# Reading a nanobody interface on a YlxR family protein

A leucine on one of the target's helices lies at the heart of this site, where the binder's loops converge. The target is a YlxR family protein from Cyanophyceae, and the binder is a nanobody (VHH). Every structure and every effect on binding described here is predicted by computer, not measured.

Target sequence: MKPQHRRCLSCRKVAPKNEFWRIVRVYPSRQIQLDQGMGRSAYLCPQASCLQAARQKNRLGRALKAPVPDAVYEQLLARLVHSV

Starting nanobody: DVQLVESGGGLVQAGGSLRVSCAASGRTSSLHYMGWFRQAPGKEREFVAAIHLLLGITYYADSVKGRFTISRDSAKNTVYLQMNSLKPEDTAVYYCAATREVGPGVHLSQEQYGYWGQGTQVTVSS

Predicted structure:
Amino acid sequence: MKPQHRRCLSCRKVAPKNEFWRIVRVYPSRQIQLDQGMGRSAYLCPQASCLQAARQKNRLGRALKAPVPDAVYEQLLARLVHSV
Amino acid sequence: DVQLVESGGGLVQAGGSLRVSCAASGRTSSLHYMGWFRQAPGKEREFVAAIHLLLGITYYADSVKGRFTISRDSAKNTVYLQMNSLKPEDTAVYYCAATREVGPGVHLSQEQYGYWGQGTQVTVSS
């Protein structure tokens, strides 16, 4: 995979990392936050189908090896609703 | 543009069960939460339960956790509230509500809900 490229956790699309939402388990607190922070990370396409699939299969929790609060999914969906 | 129709209210004895339904019609494709609020005589209307129609996340007020279950039939745009182990303090008018808003805490904020049903009476006798 090219440098600075990542893969969507749900649909497996490979693209430059700035095309994705980044979800971070921050070191050392292990709290989940969006976009910024140092730690284990997962990436999702900014679209409802990829977010829904990630929630249904707990893909973020598995990838980050930590519970992901439901509020995180709501915050990401709000980006799509409010960006239009 | 969205109509909500409740059904299934009634009289039930304490310890009993009841299921209420809310059918949504009209421009429903951009609804995010559907849920239930209730208002007992002399009290403010309070949140009971909600479900996010896309994400499937469910939410419950502490007073009903473990007793009430919210679910949906996505094919029919219908939301159900299964109420088990009913108590006299559950007596209230139960209102179905829906919103196009999404975000943390939106589900429990009645001010965020733009669409409301007429309500259905649930009476729990001791």

Residues are numbered sequentially along each chain, not by an antibody scheme. The central leucine is target Leu77, and in the starting model it touches binder His32 in CDR1, Leu54 and Leu55 in CDR2, and Val102 in CDR3. About a helical turn away, target Glu74 accepts hydrogen bonds from binder Tyr33 and Tyr59.

Each trial makes one or more swaps in the nanobody and is judged against the parent, the best design so far. The starting design is the first parent.

## CDR2 against the target's helices

Trial 1 swaps Leu55 to Phe in CDR2 and Gly103 to Phe in CDR3. The modelled interaction gets much weaker. In the parent, Leu55 nestles against target Leu51, Tyr73 and Leu77, while Gly103 only grazes Glu74 and Ala78. The variant cannot be placed reliably on the target. Either ring might crowd the interface, but this trial cannot separate them.

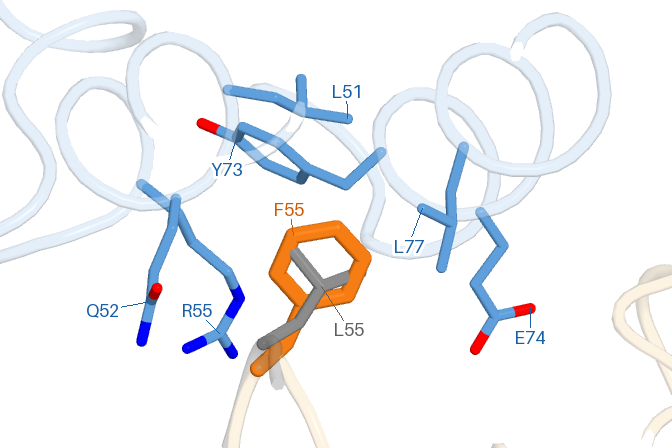
Leu55 to Phe, with the old side chain gray, the new one orange, and target residues including Leu51, Tyr73 and Leu77 blue. These views use one predicted model apiece and draw its polar contacts as dashes; the discussion ignores those that don't recur across predictions.

Trial 2 changes Leu55 to Arg, and the predicted effect is strongly negative. Leucine offers a compact hydrocarbon surface to target Leu51, Tyr73 and Leu77; with arginine, no dependable complex emerges. A likely reason is that this nonpolar patch cannot repay the cost of stripping water from a charged group.

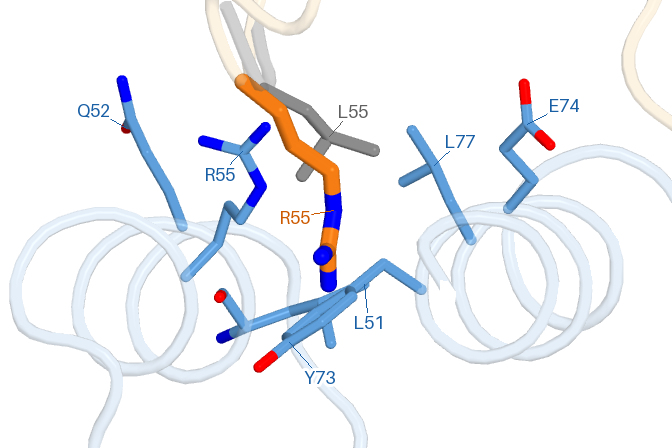
Leu55 to Arg, laid onto the parent's pose, near target Leu51, Arg55, Tyr73 and Leu77.

Trial 3, Leu55 to Tyr, is expected to hurt badly. Tyrosine brings a broad, rigid ring and a hydroxyl to the same patch, and the binder's position becomes uncertain. Since an uncharged replacement also fares poorly, the patch probably selects for size and shape as well as nonpolar character.

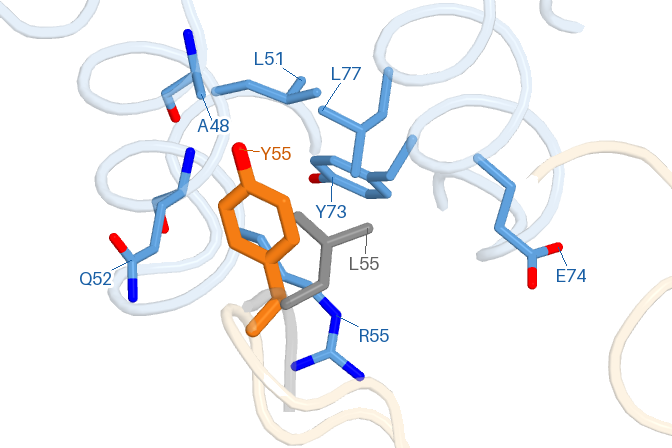
Leu55 to Tyr, superimposed on the parent's pose, beside target Leu51, Tyr73 and Leu77.

Trial 4 moves next door with Leu54 to Ala. The modelled interaction weakens sharply. Leu54 rests its side chain on target Gln52 and Leu77, and its backbone forms a hydrogen bond to Gln52. Alanine retains the backbone groups yet yields no trustworthy complex, which suggests that side-chain packing matters here.

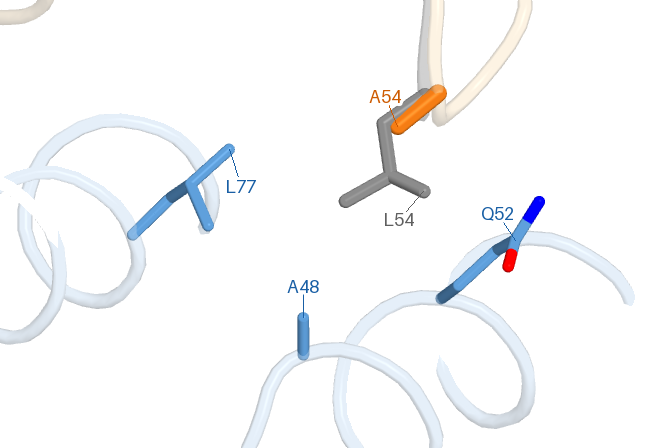
Leu54 to Ala, with target Ala48, Gln52 and Leu77.

In trial 5, Ile57 to Ala has a large negative predicted effect. This CDR2 isoleucine lies against target Arg55 and Asp70, a reminder that charged residues also offer carbon atoms for packing. The alanine variant has no settled placement, plausibly because a methyl group is too short to cover that surface.

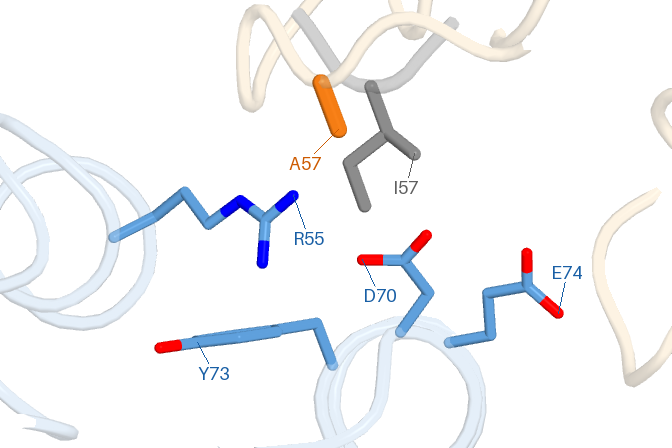
Ile57 to Ala, with target Arg55, Asp70, Tyr73 and Glu74.

Trial 6 combines Leu54 to Phe with Ile57 to Met. The modelled interaction is about as strong as before, and the parent stays. Phe54 keeps leucine's contacts and adds target Ala48; Met57 keeps isoleucine's and reaches target Tyr73 and Glu74. Meanwhile, binder His32 loses touch with Leu77. Both positions seem to accept other sizeable nonpolar side chains, though wider contact brings no net gain.

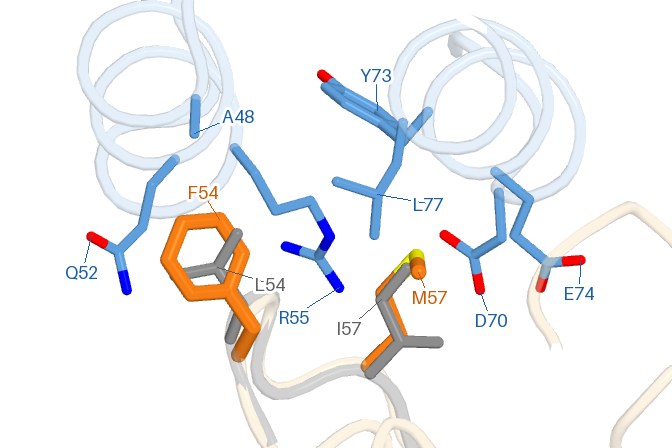
Leu54 to Phe and Ile57 to Met, with target Ala48, Gln52, Arg55, Asp70, Tyr73, Glu74 and Leu77.

Trial 7 swaps Leu54 to Tyr, with an essentially neutral predicted effect, so leucine remains. Tyr54 preserves the packing and backbone bond with target Gln52, leans on Ala48, and adds hydrogen bonds to Gln52 and the Ala48 backbone. It no longer rests on Leu77. The new bonds may merely offset that loss and the cost of displacing water.

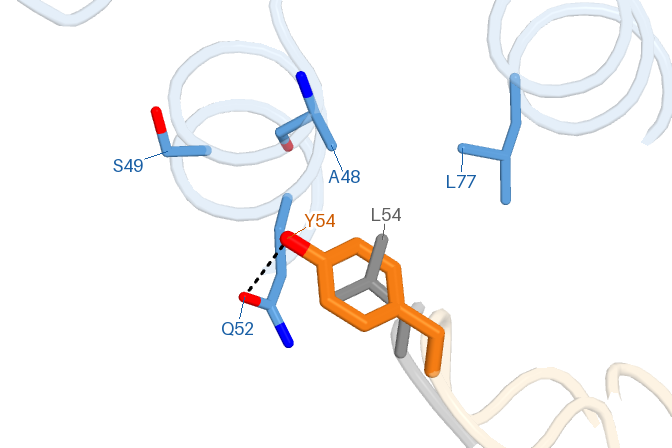
Leu54 to Tyr, with target Ala48, Ser49, Gln52 and Leu77.

## The acidic patch at target Asp70 and Glu74

Trial 8 changes Tyr59 to Trp in CDR2, and the modelled interaction gets weaker. Tyrosine both lies against target Glu74 and donates a hydrogen bond to it. Tryptophan also has a donor, but in a different place on a larger ring. That geometry may suit the glutamate less well, although the variant's placement is too uncertain to show it.

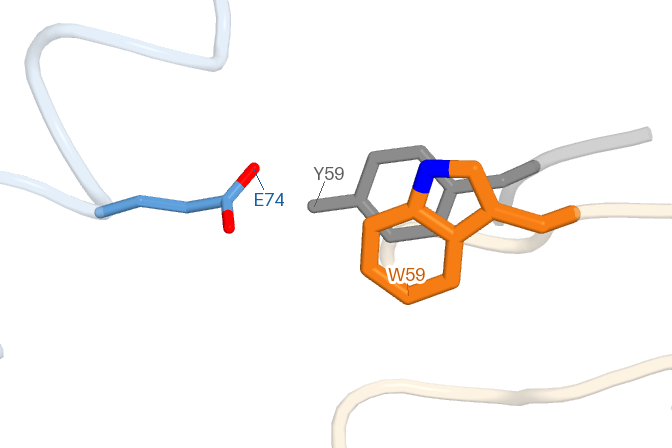
Tyr59 to Trp, beside target Glu74.

Trial 9 makes a swap in each loop: His32 to Ile, Tyr59 to Arg and Gly103 to Arg. Together they are expected to hurt. Arg59 replaces tyrosine's contacts with salt bridges to target Asp70 and Glu74, and binder His52 and Ile57 gain packing against Glu74. However, Ile32 gives up histidine's contact with Leu77, and Arg103 finds no lasting partner. No single swap can be blamed, but pairing opposite charges is evidently not enough to carry this set.

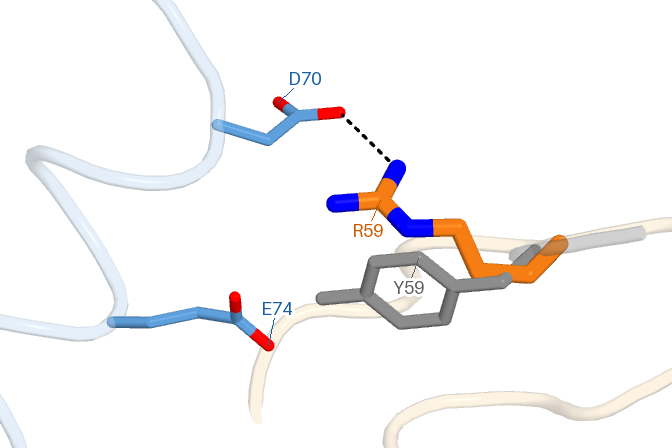
Tyr59 to Arg, with target Asp70 and Glu74.

## CDR3 and the neighbouring loops

Trial 10 swaps Ser109 to Arg in CDR3. The modelled interaction gets stronger, and this variant becomes the parent. Neither serine nor arginine touches the target steadily, so direct contacts do not explain the gain. An effect on loop shape or overall charge is possible.

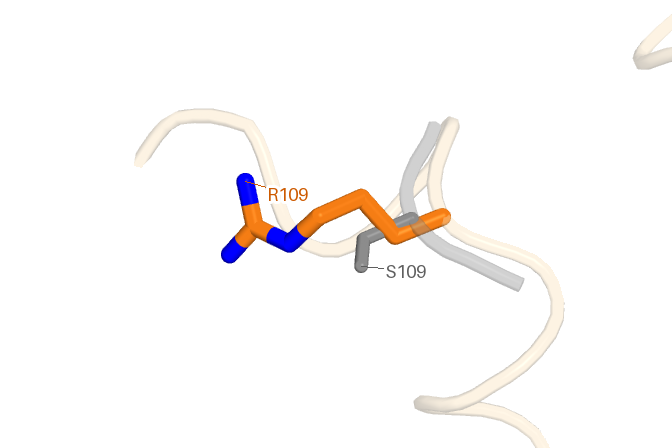
Ser109 to Arg, with no target residue close enough to draw.

Trial 11 brings together Leu54 to Phe, Leu55 to Ile and, in CDR3, Pro104 to Tyr. The predicted effect is strongly negative. In the new parent, Leu54 meets target Ala48, Gln52 and Leu77; Leu55 meets Leu51, Tyr73, Glu74 and Leu77; and Pro104 covers Ala71 and Gln75. The variant has no reliable binding arrangement. Phe54 is tolerated in trial 6, so suspicion leans toward the other swaps without settling on either.

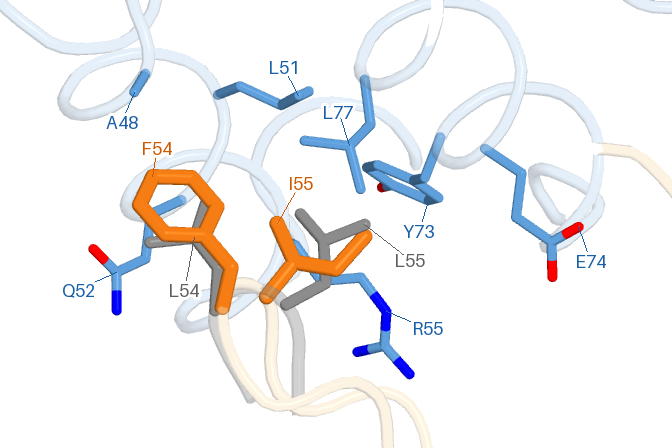
Leu55 to Ile and Leu54 to Phe, near target Ala48, Leu51, Gln52, Tyr73 and Leu77.

With Leu54 to Tyr and Pro104 to Leu, trial 12 weakens the modelled interaction. Tyr54 gains a hydrogen bond to target Gln52 but leaves Leu77. Leu104 covers Ala71 and Gln75 as proline does, yet binder Glu101 loses its hydrogen bond to target His82. Because Tyr54 alone is neutral in the earlier parent, losing proline's restraint on CDR3 is a plausible cause, though that swap is not tested alone.

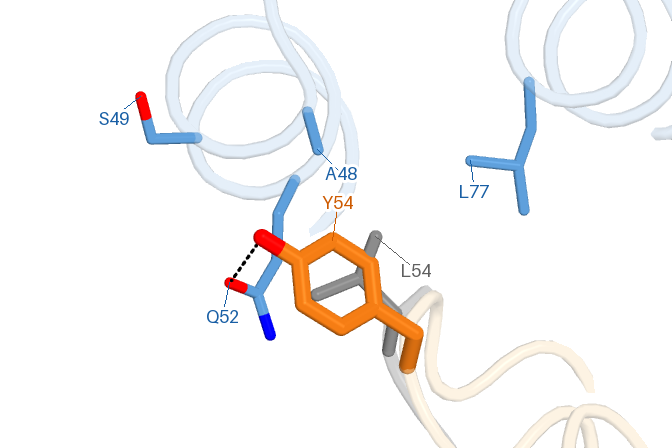
Leu54 to Tyr, near target Ala48, Ser49, Gln52 and Leu77.

Trial 13, Gly103 to Ile, is expected to hurt greatly. Glycine only brushes target Glu74, and the variant cannot be positioned with confidence, so the contacts explain little. Perhaps CDR3, as this parent arranges it, has trouble accommodating a branched side chain.

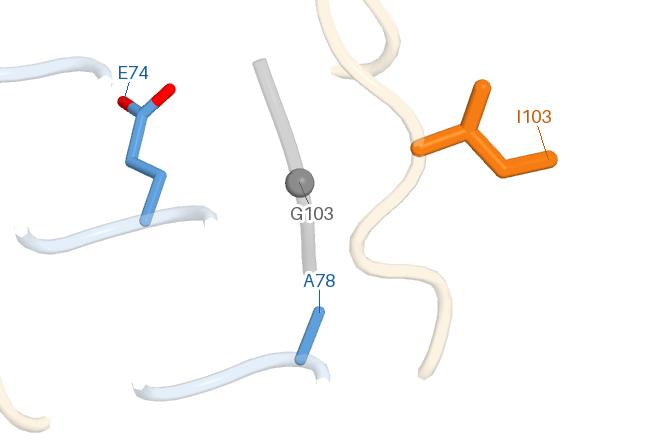
Gly103 to Ile, with target Glu74 and Ala78.

Trial 14 combines Leu55 to Ile, Tyr59 to Phe and Pro104 to Glu. The modelled interaction becomes far weaker, with no dependable complex to inspect. Ile55 shifts a branch point at the nonpolar patch, Phe59 lacks the hydroxyl that bonds to target Glu74, and Glu104 puts a charge where proline meets Ala71 and Gln75. Any of these could contribute.

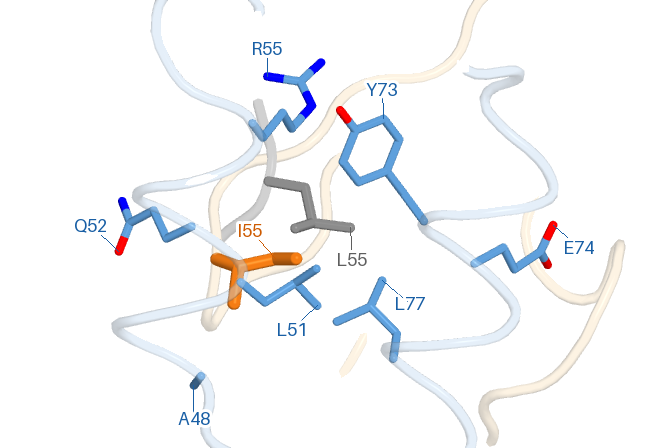
Leu55 to Ile, among target residues including Leu51, Tyr73, Glu74 and Leu77.

Trial 15 swaps Ser29 to Phe in CDR1, along with His52 to Arg and Leu54 to Phe in CDR2. The predicted effect is large and negative. In the parent, Ser29 has no stable target contact, His52 skims target Leu77, and Leu54 sits against Ala48, Gln52 and Leu77. A long, charged side chain near Leu77 could be unwelcome, but the uncertain placement and simultaneous swaps leave the cause open.

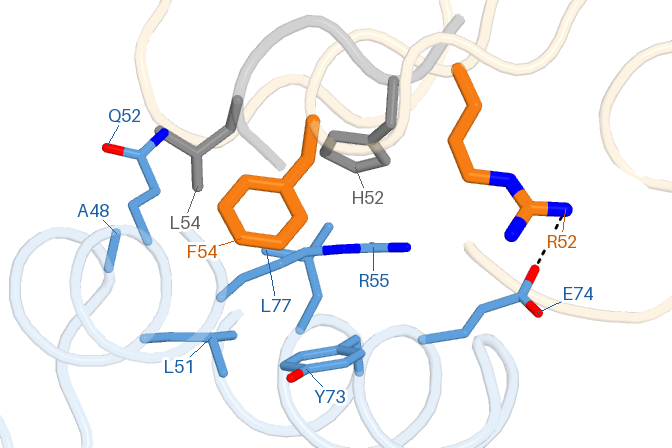
Leu54 to Phe and His52 to Arg, near target Ala48, Gln52, Glu74 and Leu77.

## The loops around target Gln52 and Leu77

Trial 16 changes His52 to Val in CDR2, with Leu108 to Ser and Gly114 to Ala in CDR3. The set is expected to help, and all three swaps join Arg109 in the parent. Val52 only grazes target Glu74 and Leu77, while positions 108 and 114 have no steady contact before or after. Binder His32 and Leu54 actually lose their packing against Leu77, and the bond from Glu101 to target His82 disappears. The contacts do not account for the gain, which may arise from how the loops settle.

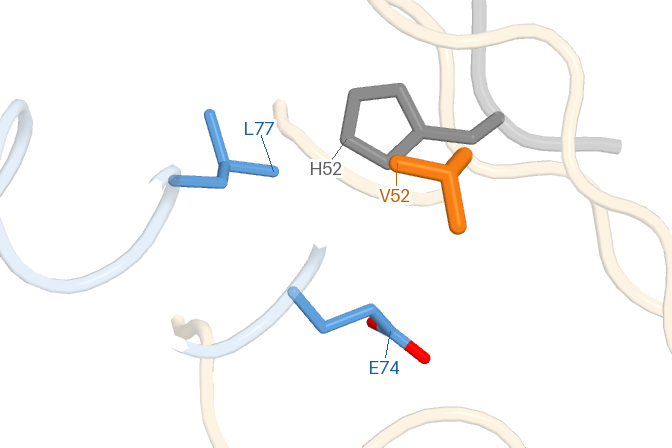
His52 to Val, with target Glu74 and Leu77.

In trial 17, Leu54 to Asp makes the modelled interaction much weaker. Aspartate keeps the backbone bond to target Gln52 and touches Leu77, but loses leucine's packing against Ala48 and Gln52. Elsewhere, binder Leu55 parts from target Arg55, and binder Val102 from Leu77. A short, charged side chain probably suits this surface poorly, and the backbone bond alone seems insufficient.

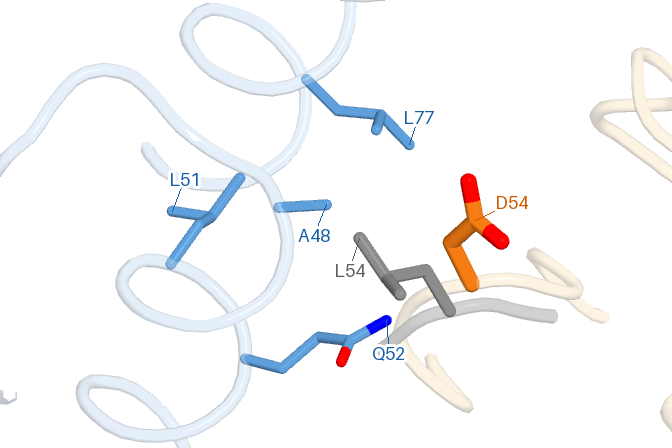
Leu54 to Asp, with target Ala48, Leu51, Gln52 and Leu77.

Trial 18 pairs Gly103 to Ile with Gln112 to Leu, both in CDR3. The predicted effect is positive, and both swaps enter the parent. Neither position holds a steady target contact before or after, so the gain has no visible cause at the interface. Compare trial 13, where Ile103 alone is strongly unfavourable. Leu112 or the swaps from trial 16 may change what the loop accepts, but nothing shows that Ile103 itself helps.

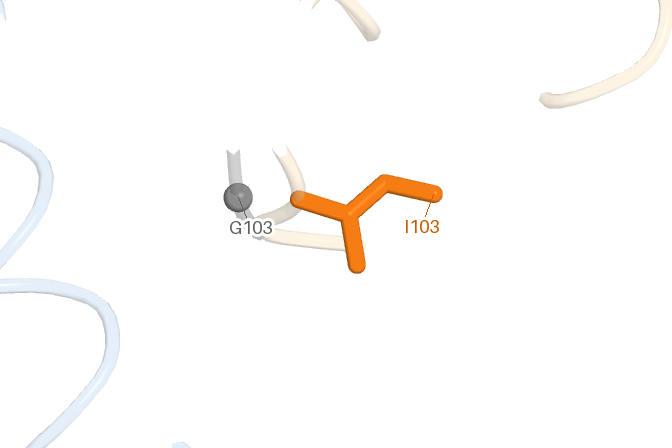
Gly103 to Ile, with no target residue near enough to show.

Trial 19 swaps Leu54 to Gly and Leu55 to Thr, and the modelled interaction weakens greatly. In the parent, Leu54 covers target Ala48 and Gln52, while Leu55 fits against Leu51, Arg55, Tyr73 and Leu77. The variant finds no reliable position, probably because the pair removes much of CDR2's nonpolar surface.

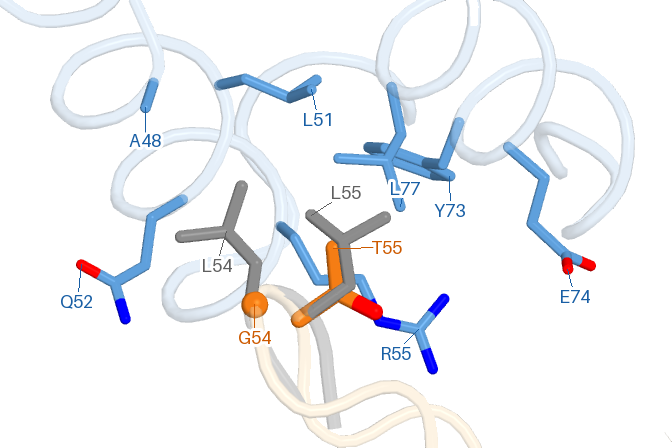
Leu55 to Thr and Leu54 to Gly, laid onto the parent's pose, near target Ala48, Leu51, Gln52, Arg55, Tyr73 and Leu77.

## The interface as a whole

The best design comes from trial 18. It carries His52 to Val, Gly103 to Ile, Leu108 to Ser, Ser109 to Arg, Gln112 to Leu and Gly114 to Ala. Its modelled interaction is far stronger than the starting design's, and its interface is predicted with confidence.

Final nanobody: DVQLVESGGGLVQAGGSLRVSCAASGRTSSLHYMGWFRQAPGKEREFVAAIVLLLGITYYADSVKGRFTISRDSAKNTVYLQMNSLKPEDTAVYYCAATREVIPGVHSRQELYAYWGQGTQVTVSS

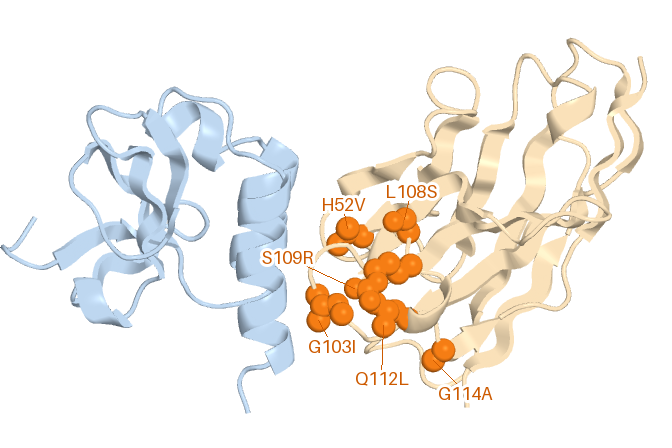
The whole final complex, with the target pale blue, the binder pale orange, and side chains that differ from the start as orange spheres.

The predictions favor a nonpolar CDR2. Binder position 55 is best left as leucine, against target Leu51, Arg55, Tyr73 and Leu77; every variant that replaces it fares far worse. Position 54 calls for a substantial side chain over target Ala48 and Gln52, with leucine sufficient and aromatic rings tolerated in the starting background. Position 57 suits isoleucine, or perhaps methionine, across target Arg55 and Asp70.

Around this core, the favored design keeps Tyr33 and Tyr59 hydrogen-bonded to target Glu74, His32 against Val81, and Val102 against Leu77, Ala78 and Val81. Tyr33 and Val102 are never swapped, so the case for them rests on modelled contacts alone.

The predictions argue against arginine or tyrosine at binder position 55, alanine or aspartate at 54, alanine at 57, and tryptophan at 59. They favor preserving the main contacting side chains and varying loop positions that touch the target lightly or not at all, chiefly in CDR3, with each swap judged afresh in its own parent.